# Designing a nanobody against a YybH family protein

The target was a YybH family protein from Pseudonocardiaceae: MTTIGAVSAPPDFLAILDRVAVALDAIVAGDPGPYAALWADIDDVTLYGAWGTTERGHERVTRTFTWVASRFSDGTMEPPEYTVVVVSGGLGLTVGVERGVARVDGGPLQPITLRVTHGFRLLDGRWWLTHRHADHPPVDQRTL

The starting nanobody, numbered sequentially rather than by an antibody scheme, was: EVQLVESGGGLVQAGGSLRLSCVASGITISNKIMAWYRQPPGNERDWVATIYGDITNYADSVKGRFTVSRDNAKNTLYLQMNSLEPEDTATYYCWDYRNNIWGQGTLVTVSS

The two are predicted to dock like this:
Amino acid sequence: MTTIGAVSAPPDFLAILDRVAVALDAIVAGDPGPYAALWADIDDVTLYGAWGTTERGHERVTRTFTWVASRFSDGTMEPPEYTVVVVSGGLGLTVGVERGVARVDGGPLQPITLRVTHGFRLLDGRWWLTHRHADHPPVDQRTL
Amino acid sequence: EVQLVESGGGLVQAGGSLRLSCVASGITISNKIMAWYRQPPGNERDWVATIYGDITNYADSVKGRFTVSRDNAKNTLYLQMNSLEPEDTATYYCWDYRNNIWGQGTLVTVSS
């Protein structure tokens, strides 16, 4: 379920965002499959992951998410909190925060907070993920 | 046409073992994420295991008891299930996430 308030976007794009929410929940439970299924099978997909991974191409991106999922267990994710949802032509962009909890490498349940940008392309009548950039938010230097 | 066909299910006593097979046709599974799911009677499908290359991962409820593997020459995915418990009773499915293709399932019944 996607909680994006009164954002105006095409129904088929909103449907892919609902699938993103389900897929992120699966990742933190250890299952990479639903998320990997959202990525376009093309060379110019990219991942700049929160654990420092840098990948280009469908094979590399999906292999890395398989590894990411293997580190998680017992997790749940809230629906992403979107601050930007923009669709223009065949391009989509979301910017938001992903929050949840999970065990990492079998450790204690710990909070997850990531700032995330996703890029999407409309290819052959269907929306696909083509870019993810995420970080663990640092302390805002202005508040120090 | 892409098809996945599961086999190897049956009735087994608690503590027993079974090996499930999923034969793929129309796709090559050697370099793809493949997964096993199970659907207990009256419940939704639950994730069991994933394999991609040399990376495997398991649901906590089966970790240590189940092993996913593949034979690339036979284009076949396996699930070795040891120390079976009555709670493992379910229809087991293999899944190809890329094409969103499910097999027809194979029933595993674990009796006390």
């Amino acid at each position: 379920m996607t909680t994006i308030g009164a954002v105006s976007a095409p129904p088929d794009f909103l449907a892919i965002l609902d699938r993103v929410a389900v897929a992120l929940d699966a990742i933190v439970a250890g299952d990479p499959g639903p998320y990997a299924a959202l990525w376009a099978d093309i060379d110019d997909v990219t991942l700049y992951g929160a654990w420092g991974t840098t990948e280009r191409g469908h094979e590399r991106v999906t292999r890395t998410f398989t590894w990411v999922a293997s580190r998680f267990s017992d997790g749940t994710m809230e629906p992403p909190e979107y601050t930007v949802v923009v669709v223009s032509g065949g391009l989509g962009l979301t910017v938001g925060v992903e929050r949840g909890v999970a065990r990492v490498d079998g450790g204690p349940l710990q909070p997850i907070t990531l700032r995330v940008t996703h890029g999407f392309r409309l290819l052959d009548g269907r929306w696909w993920l083509t870019h993810r950039h995420a970080d663990h938010p640092p302390v805002d230097q202005r508040t120090l | 046409e892409v098809q996945l066909v599961e086999s190897g299910g049956g009735l087994v006593q608690a503590g027993g073992s079974l090996r499930l097979s999923c034969v793929a046709s129309g796709i090559t599974i050697s370099n793809k994420i493949m997964a096993w799911y199970r659907q207990p009677p009256g419940n939704e499908r639950d994730w069991v295991a994933t394999i991609y290359g040399d990376i495997t991962n398991y649901a906590d409820s089966v970790k240590g008891r189940f092993t996913v593997s593949r034979d690339n020459a036979k284009n076949t995915l396996y699930l070795q299930m040891n120390s079976l418990e009555p709670e493992d009773t379910a229809t087991y499915y293999c899944w190809d996430y890329r094409n969103n293709i499910w097999g027809q399932g194979t029933l595993v019944t674990v009796s006390s």

All structures and binding effects described here were predicted by computation, and none was measured.

## Positions across the three CDRs

The first design made the replacement I55→T in the binder's CDR2, and it underperformed the starting sequence in silico. Threonine kept the branched shape but was smaller and more polar. Neither nanobody could be placed reliably on the target, so no contact explained the difference.

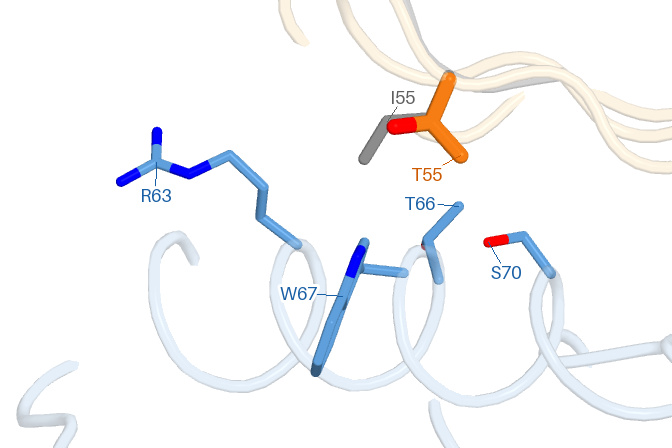
I55→T with target R63, T66, W67 and S70, showing the old side chain in gray, the new one in orange and target residues in blue. Throughout, dashed lines are the polar contacts of just the one model drawn; the text goes by what most predictions agree on, which may be fewer bonds.

Y97→L, in CDR3, was predicted to impair binding relative to the start. It removed an aromatic ring and a hydroxyl, but the binding mode was too uncertain to say whether either mattered.

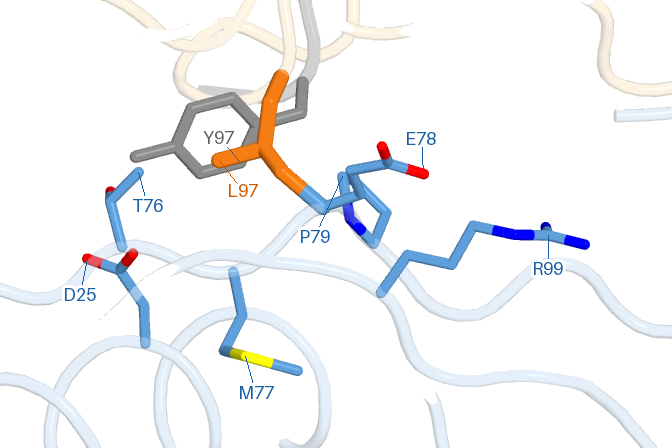
Y97→L, with the old binder laid onto the new pose near target D25, T76, M77, E78, P79 and R99.

The calculation also disfavored T56→W, in CDR2. The much larger side chain did not give the nanobody a well-defined position, and the cause of the loss remained unclear.

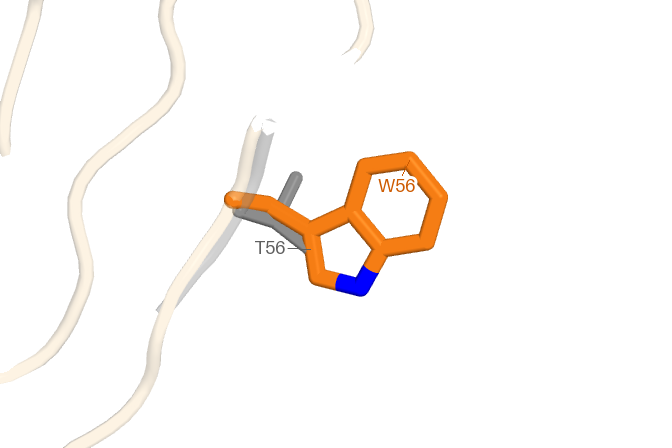
T56→W, with no target residue close enough to be drawn.

In CDR1, I33→A was predicted to diminish binding. It trimmed a hydrophobic side chain to a methyl group, again with no trustworthy complex to interpret. The starting sequence remained the current lead.

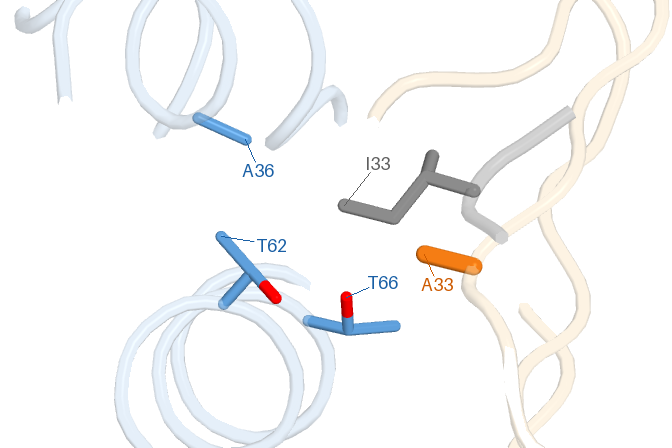
I33→A with target A36, T62 and T66.

## The CDR2 side chains

The design carrying Y52→W outperformed the start in silico and became the current lead. The nanobody now had a credible placement, with its W52 lying against target E59, R63 and T66 along a helix. The broad indole ring may have supplied useful packing, although there were no dependable tyrosine contacts to compare it with.

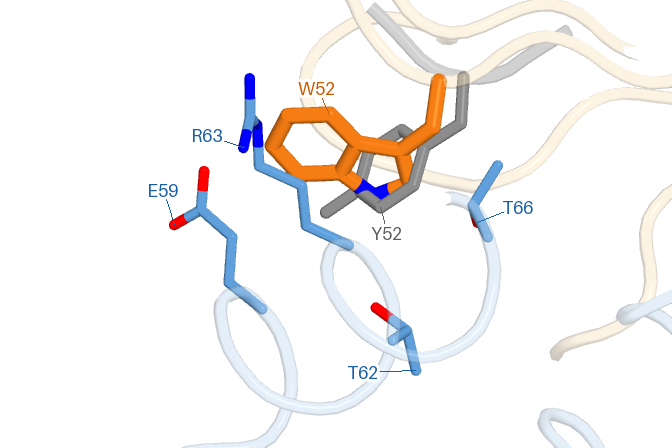
Y52→W with target E59, T62, R63 and T66.

On that background, I55→N was predicted to destabilize the complex severely. Binder I55 had rested against target R63, T66 and W67, whereas the asparagine variant had no clear binding mode. A polar amide was probably a poor partner for the tryptophan ring and the nonpolar parts of its neighbors.

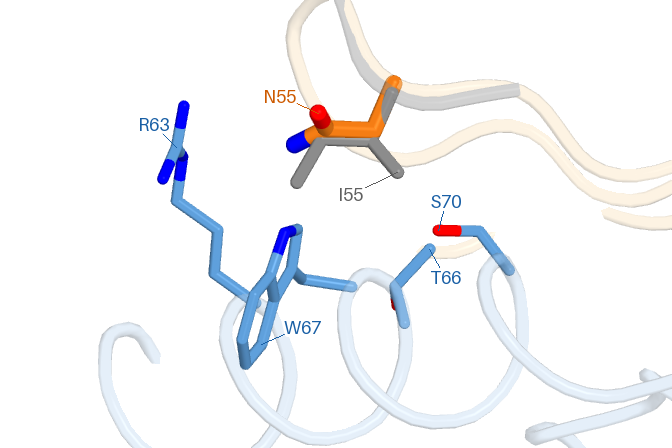
I55→N, laid onto the earlier design's pose beside target R63, T66, W67 and S70.

N57→A was strongly disfavored by the calculation. Binder N57 had formed hydrogen bonds to the backbone of target G30 and A69 while touching S70. An alanine side chain could form no such bonds, which plausibly explained why the nanobody no longer docked convincingly.

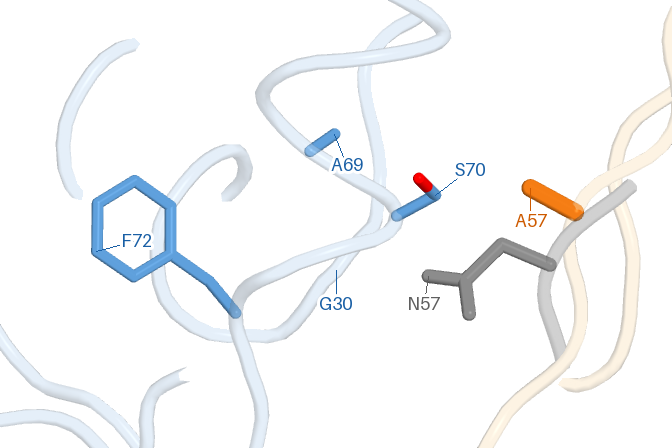
N57→A with target G30, A69, S70 and F72.

## Around target P32

I33→L, in CDR1, was predicted to improve binding, and it joined W52 in the current lead. Isoleucine had contacted target P32, while leucine reached both P32 and G33. Elsewhere, binder N31 lost its hydrogen bond and packing with target E59. Moving the branch point outward may have fitted this surface better while keeping the bulk that alanine had lacked.

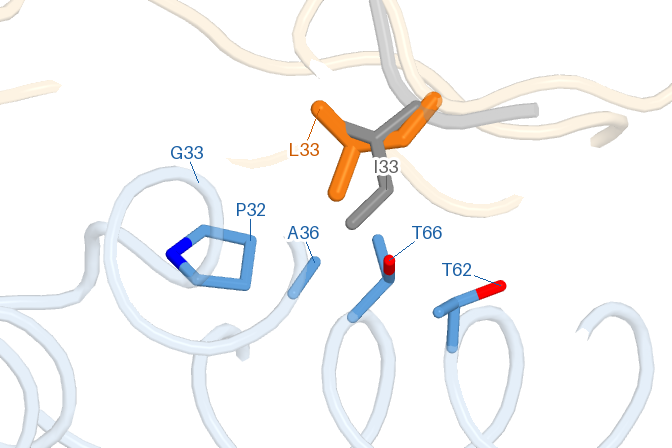
I33→L with target P32, G33, A36, T62 and T66.

With T50→M in CDR2, the design underperformed the current lead by a wide margin in silico. Binder T50 had also leaned on target P32, and methionine left the complex poorly defined. The longer side chain may not have fitted the available space.

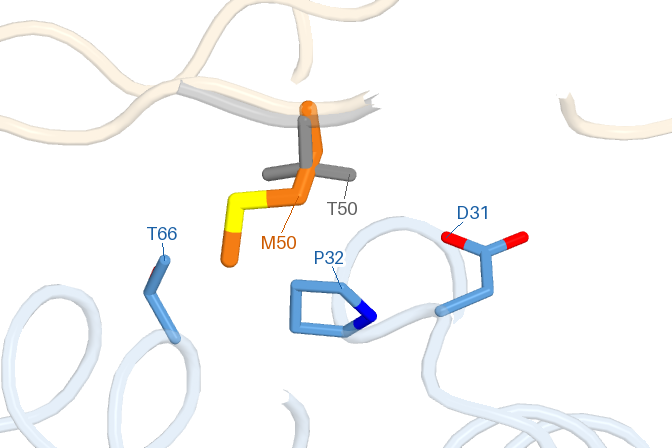
T50→M, laid onto the earlier design's pose near target D31, P32 and T66.

## The target helices and the D41 loop

Y97→K was predicted to impair binding greatly. The binder's tyrosine had spanned target A36, A37, H58 and T62 and made a hydrogen bond to T62. With lysine, no reliable arrangement emerged. Together with the earlier leucine result, this suggested that the site preferred a broad ring with a polar tip to an aliphatic or charged chain.

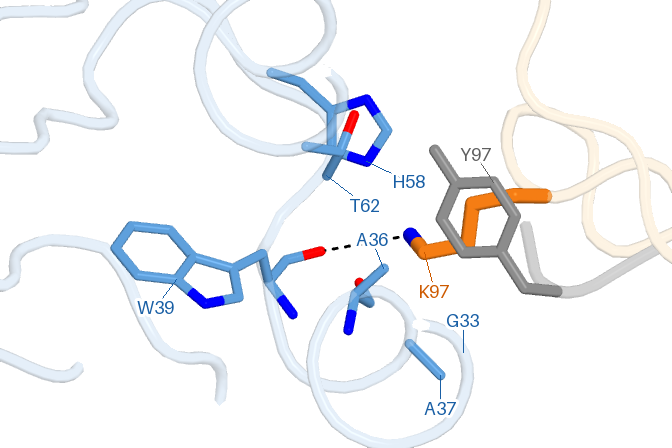
Y97→K with target G33, A36, A37, W39, H58 and T62.

The calculation heavily disfavored I55→A. In the current lead, I55 sat against target T66 and W67, and shortening it left the nanobody's placement uncertain. Threonine, asparagine and alanine had all fallen short here, pointing to a need for nonpolar bulk.

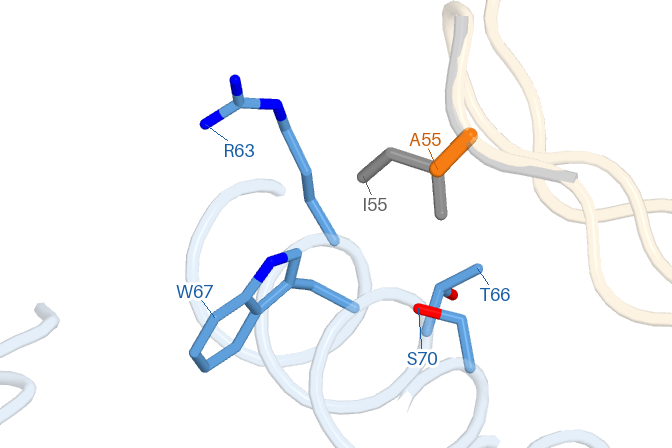
I55→A, laid onto the earlier design's pose beside target R63, T66, W67 and S70.

R98→K, in CDR3, was predicted to stabilize the complex and was carried forward with L33 and W52. Arginine had formed a salt bridge with target D41 and had both touched and hydrogen-bonded to target H58. Lysine kept the salt bridge and settled against D41, while binder Y97 gained a hydrogen bond to H58. The smaller charged group may have freed that histidine for the tyrosine.

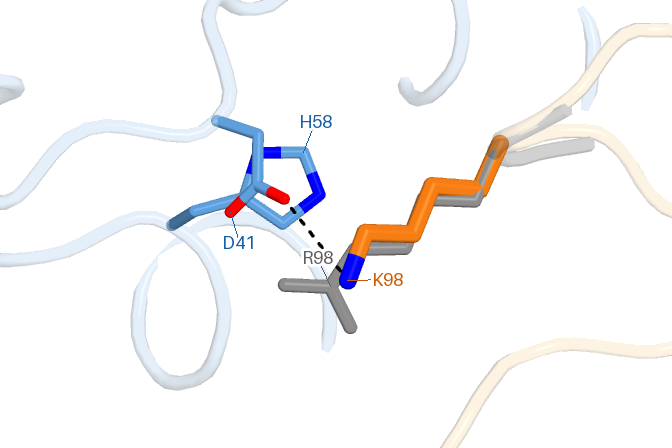
R98→K with target D41 and H58.

## CDR1 and the target's G30 to A37 stretch

N31→G left predicted binding essentially unchanged and was not adopted. Binder N31 had no persistent target contact at this stage, and glycine only grazed target E59, so there was apparently little to lose or gain.

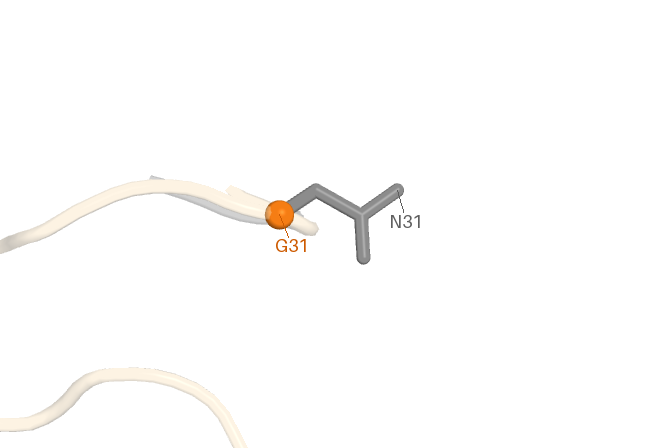
N31→G, with no target residue near enough to be shown.

W95→F, in CDR3, was predicted to diminish binding sharply. The tryptophan had covered target G33, P34 and A37, whereas phenylalanine held no lasting contact. Binder L33 also lost target G33, and binder Y97 shifted from target A36 and A37 to G33. The smaller ring seemed unable to bridge the gap or support the surrounding packing.

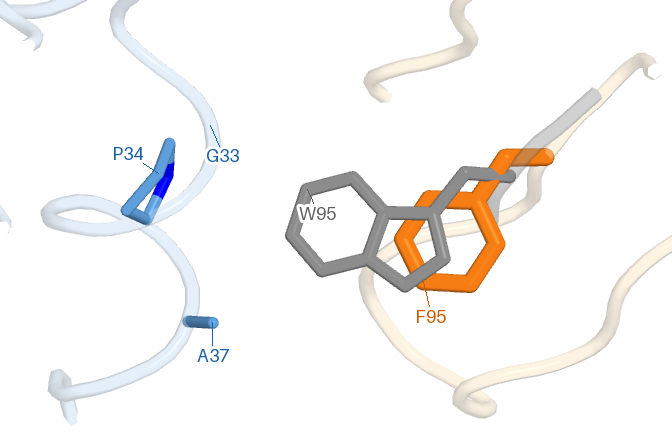
W95→F with target G33, P34 and A37.

The N57→G design substantially underperformed the current lead in silico. The asparagine had been hydrogen-bonded to the backbone of target G30 and in contact with S70, and without it the binding mode was unresolved. Glycine may also have loosened the loop, but the similar result with alanine made the missing amide the simpler explanation.

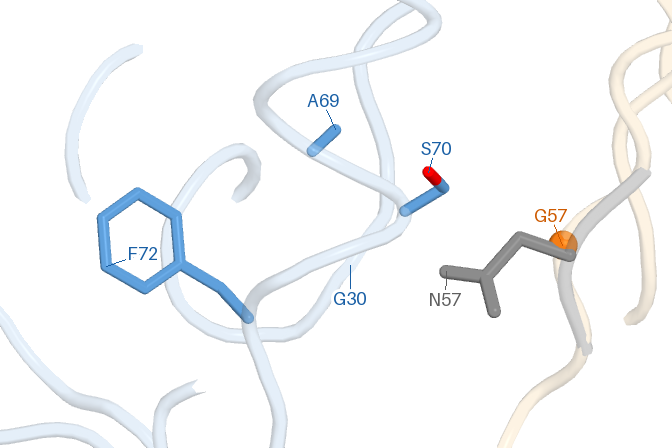
N57→G, laid onto the earlier design's pose near target G30, A69, S70 and F72.

## The surfaces at target R63 and P34

W52→D was predicted to boost binding, and the current lead now carried L33, D52 and K98. Tryptophan had lain across target E59, T62, R63 and T66. Aspartate touched only R63 and T66, but added a salt bridge to the former and a hydrogen bond to the latter. The backbone of binder N31 also gained a hydrogen bond to target R63, while binder Y97 lost its packing and hydrogen bond with target T62.

A large ring was therefore not required at position 52. Tryptophan may have bettered tyrosine through packing, but matching the target's charge and hydrogen-bonding groups appeared to be worth more.

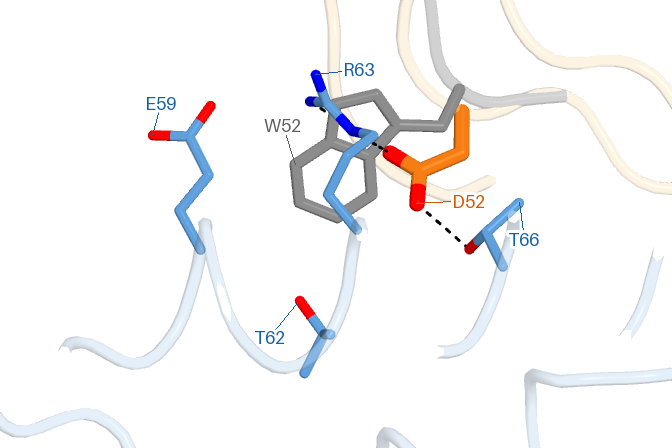
W52→D with target E59, T62, R63 and T66.

W95→L was disfavored by the calculation, so the tryptophan stayed. Binder W95 had rested on target G33 and P34, and leucine maintained neither contact. Binder Y97 gave up target A36, A37 and its hydrogen bond to H58, instead touching target G33 and hydrogen-bonding to D31. As with phenylalanine, a smaller residue seemed to let the neighboring tyrosine slip out of place.

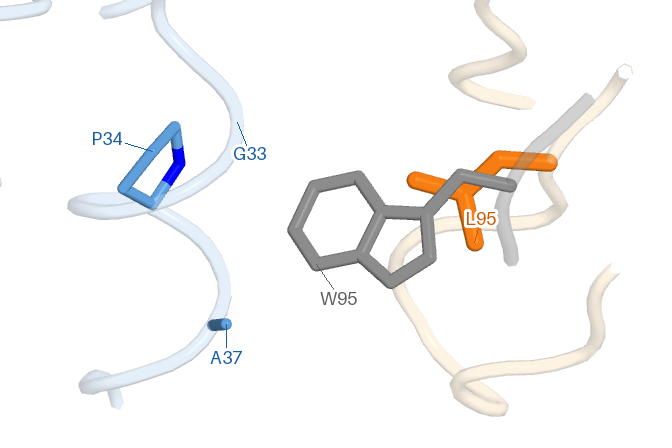
W95→L with target G33, P34 and A37.

## The whole interface

The best design overall combined I33→L, Y52→D (by way of tryptophan) and R98→K. It far outperformed the start in silico, and its interface was predicted with confidence.

Its sequence was: EVQLVESGGGLVQAGGSLRLSCVASGITISNKLMAWYRQPPGNERDWVATIDGDITNYADSVKGRFTVSRDNAKNTLYLQMNSLEPEDTATYYCWDYKNNIWGQGTLVTVSS

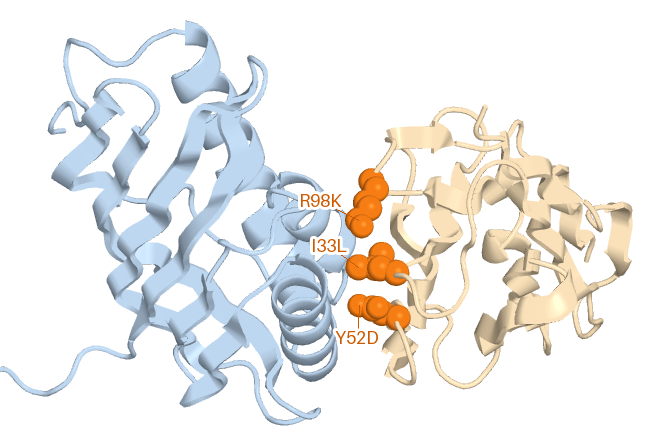
The final complex, with the target in pale blue, the binder in pale orange and side chains that differ from the start as orange spheres.

Along the target's R63 to S70 stretch, the predictions favored three kinds of binder side chain: an acidic D52 to pair with R63 and T66, a bulky nonpolar I55 against R63, T66 and W67, and the N57 amide to link the backbones of target A69 and G30. In CDR3, they favored the large W95 ring over target G33 and P34, Y97 on target A36 and A37 with a hydrogen bond to H58, and a positive K98 beside target D41.

Near target P32, the calculation preferred a compact threonine at binder position 50. It also preferred leucine at 33, although L33 was not among the steady contacts of the final model. In the binder's framework, Y37 hydrogen-bonded to target D31, W47 lay against target G30 and D31, and D60 sat near the like-charged target D74, but none of these positions was varied.

The predictions argued against shrinking binder W95, making I55 smaller or polar, removing the N57 amide, replacing the Y97 ring with a flexible chain, or adding bulk at T50 or T56.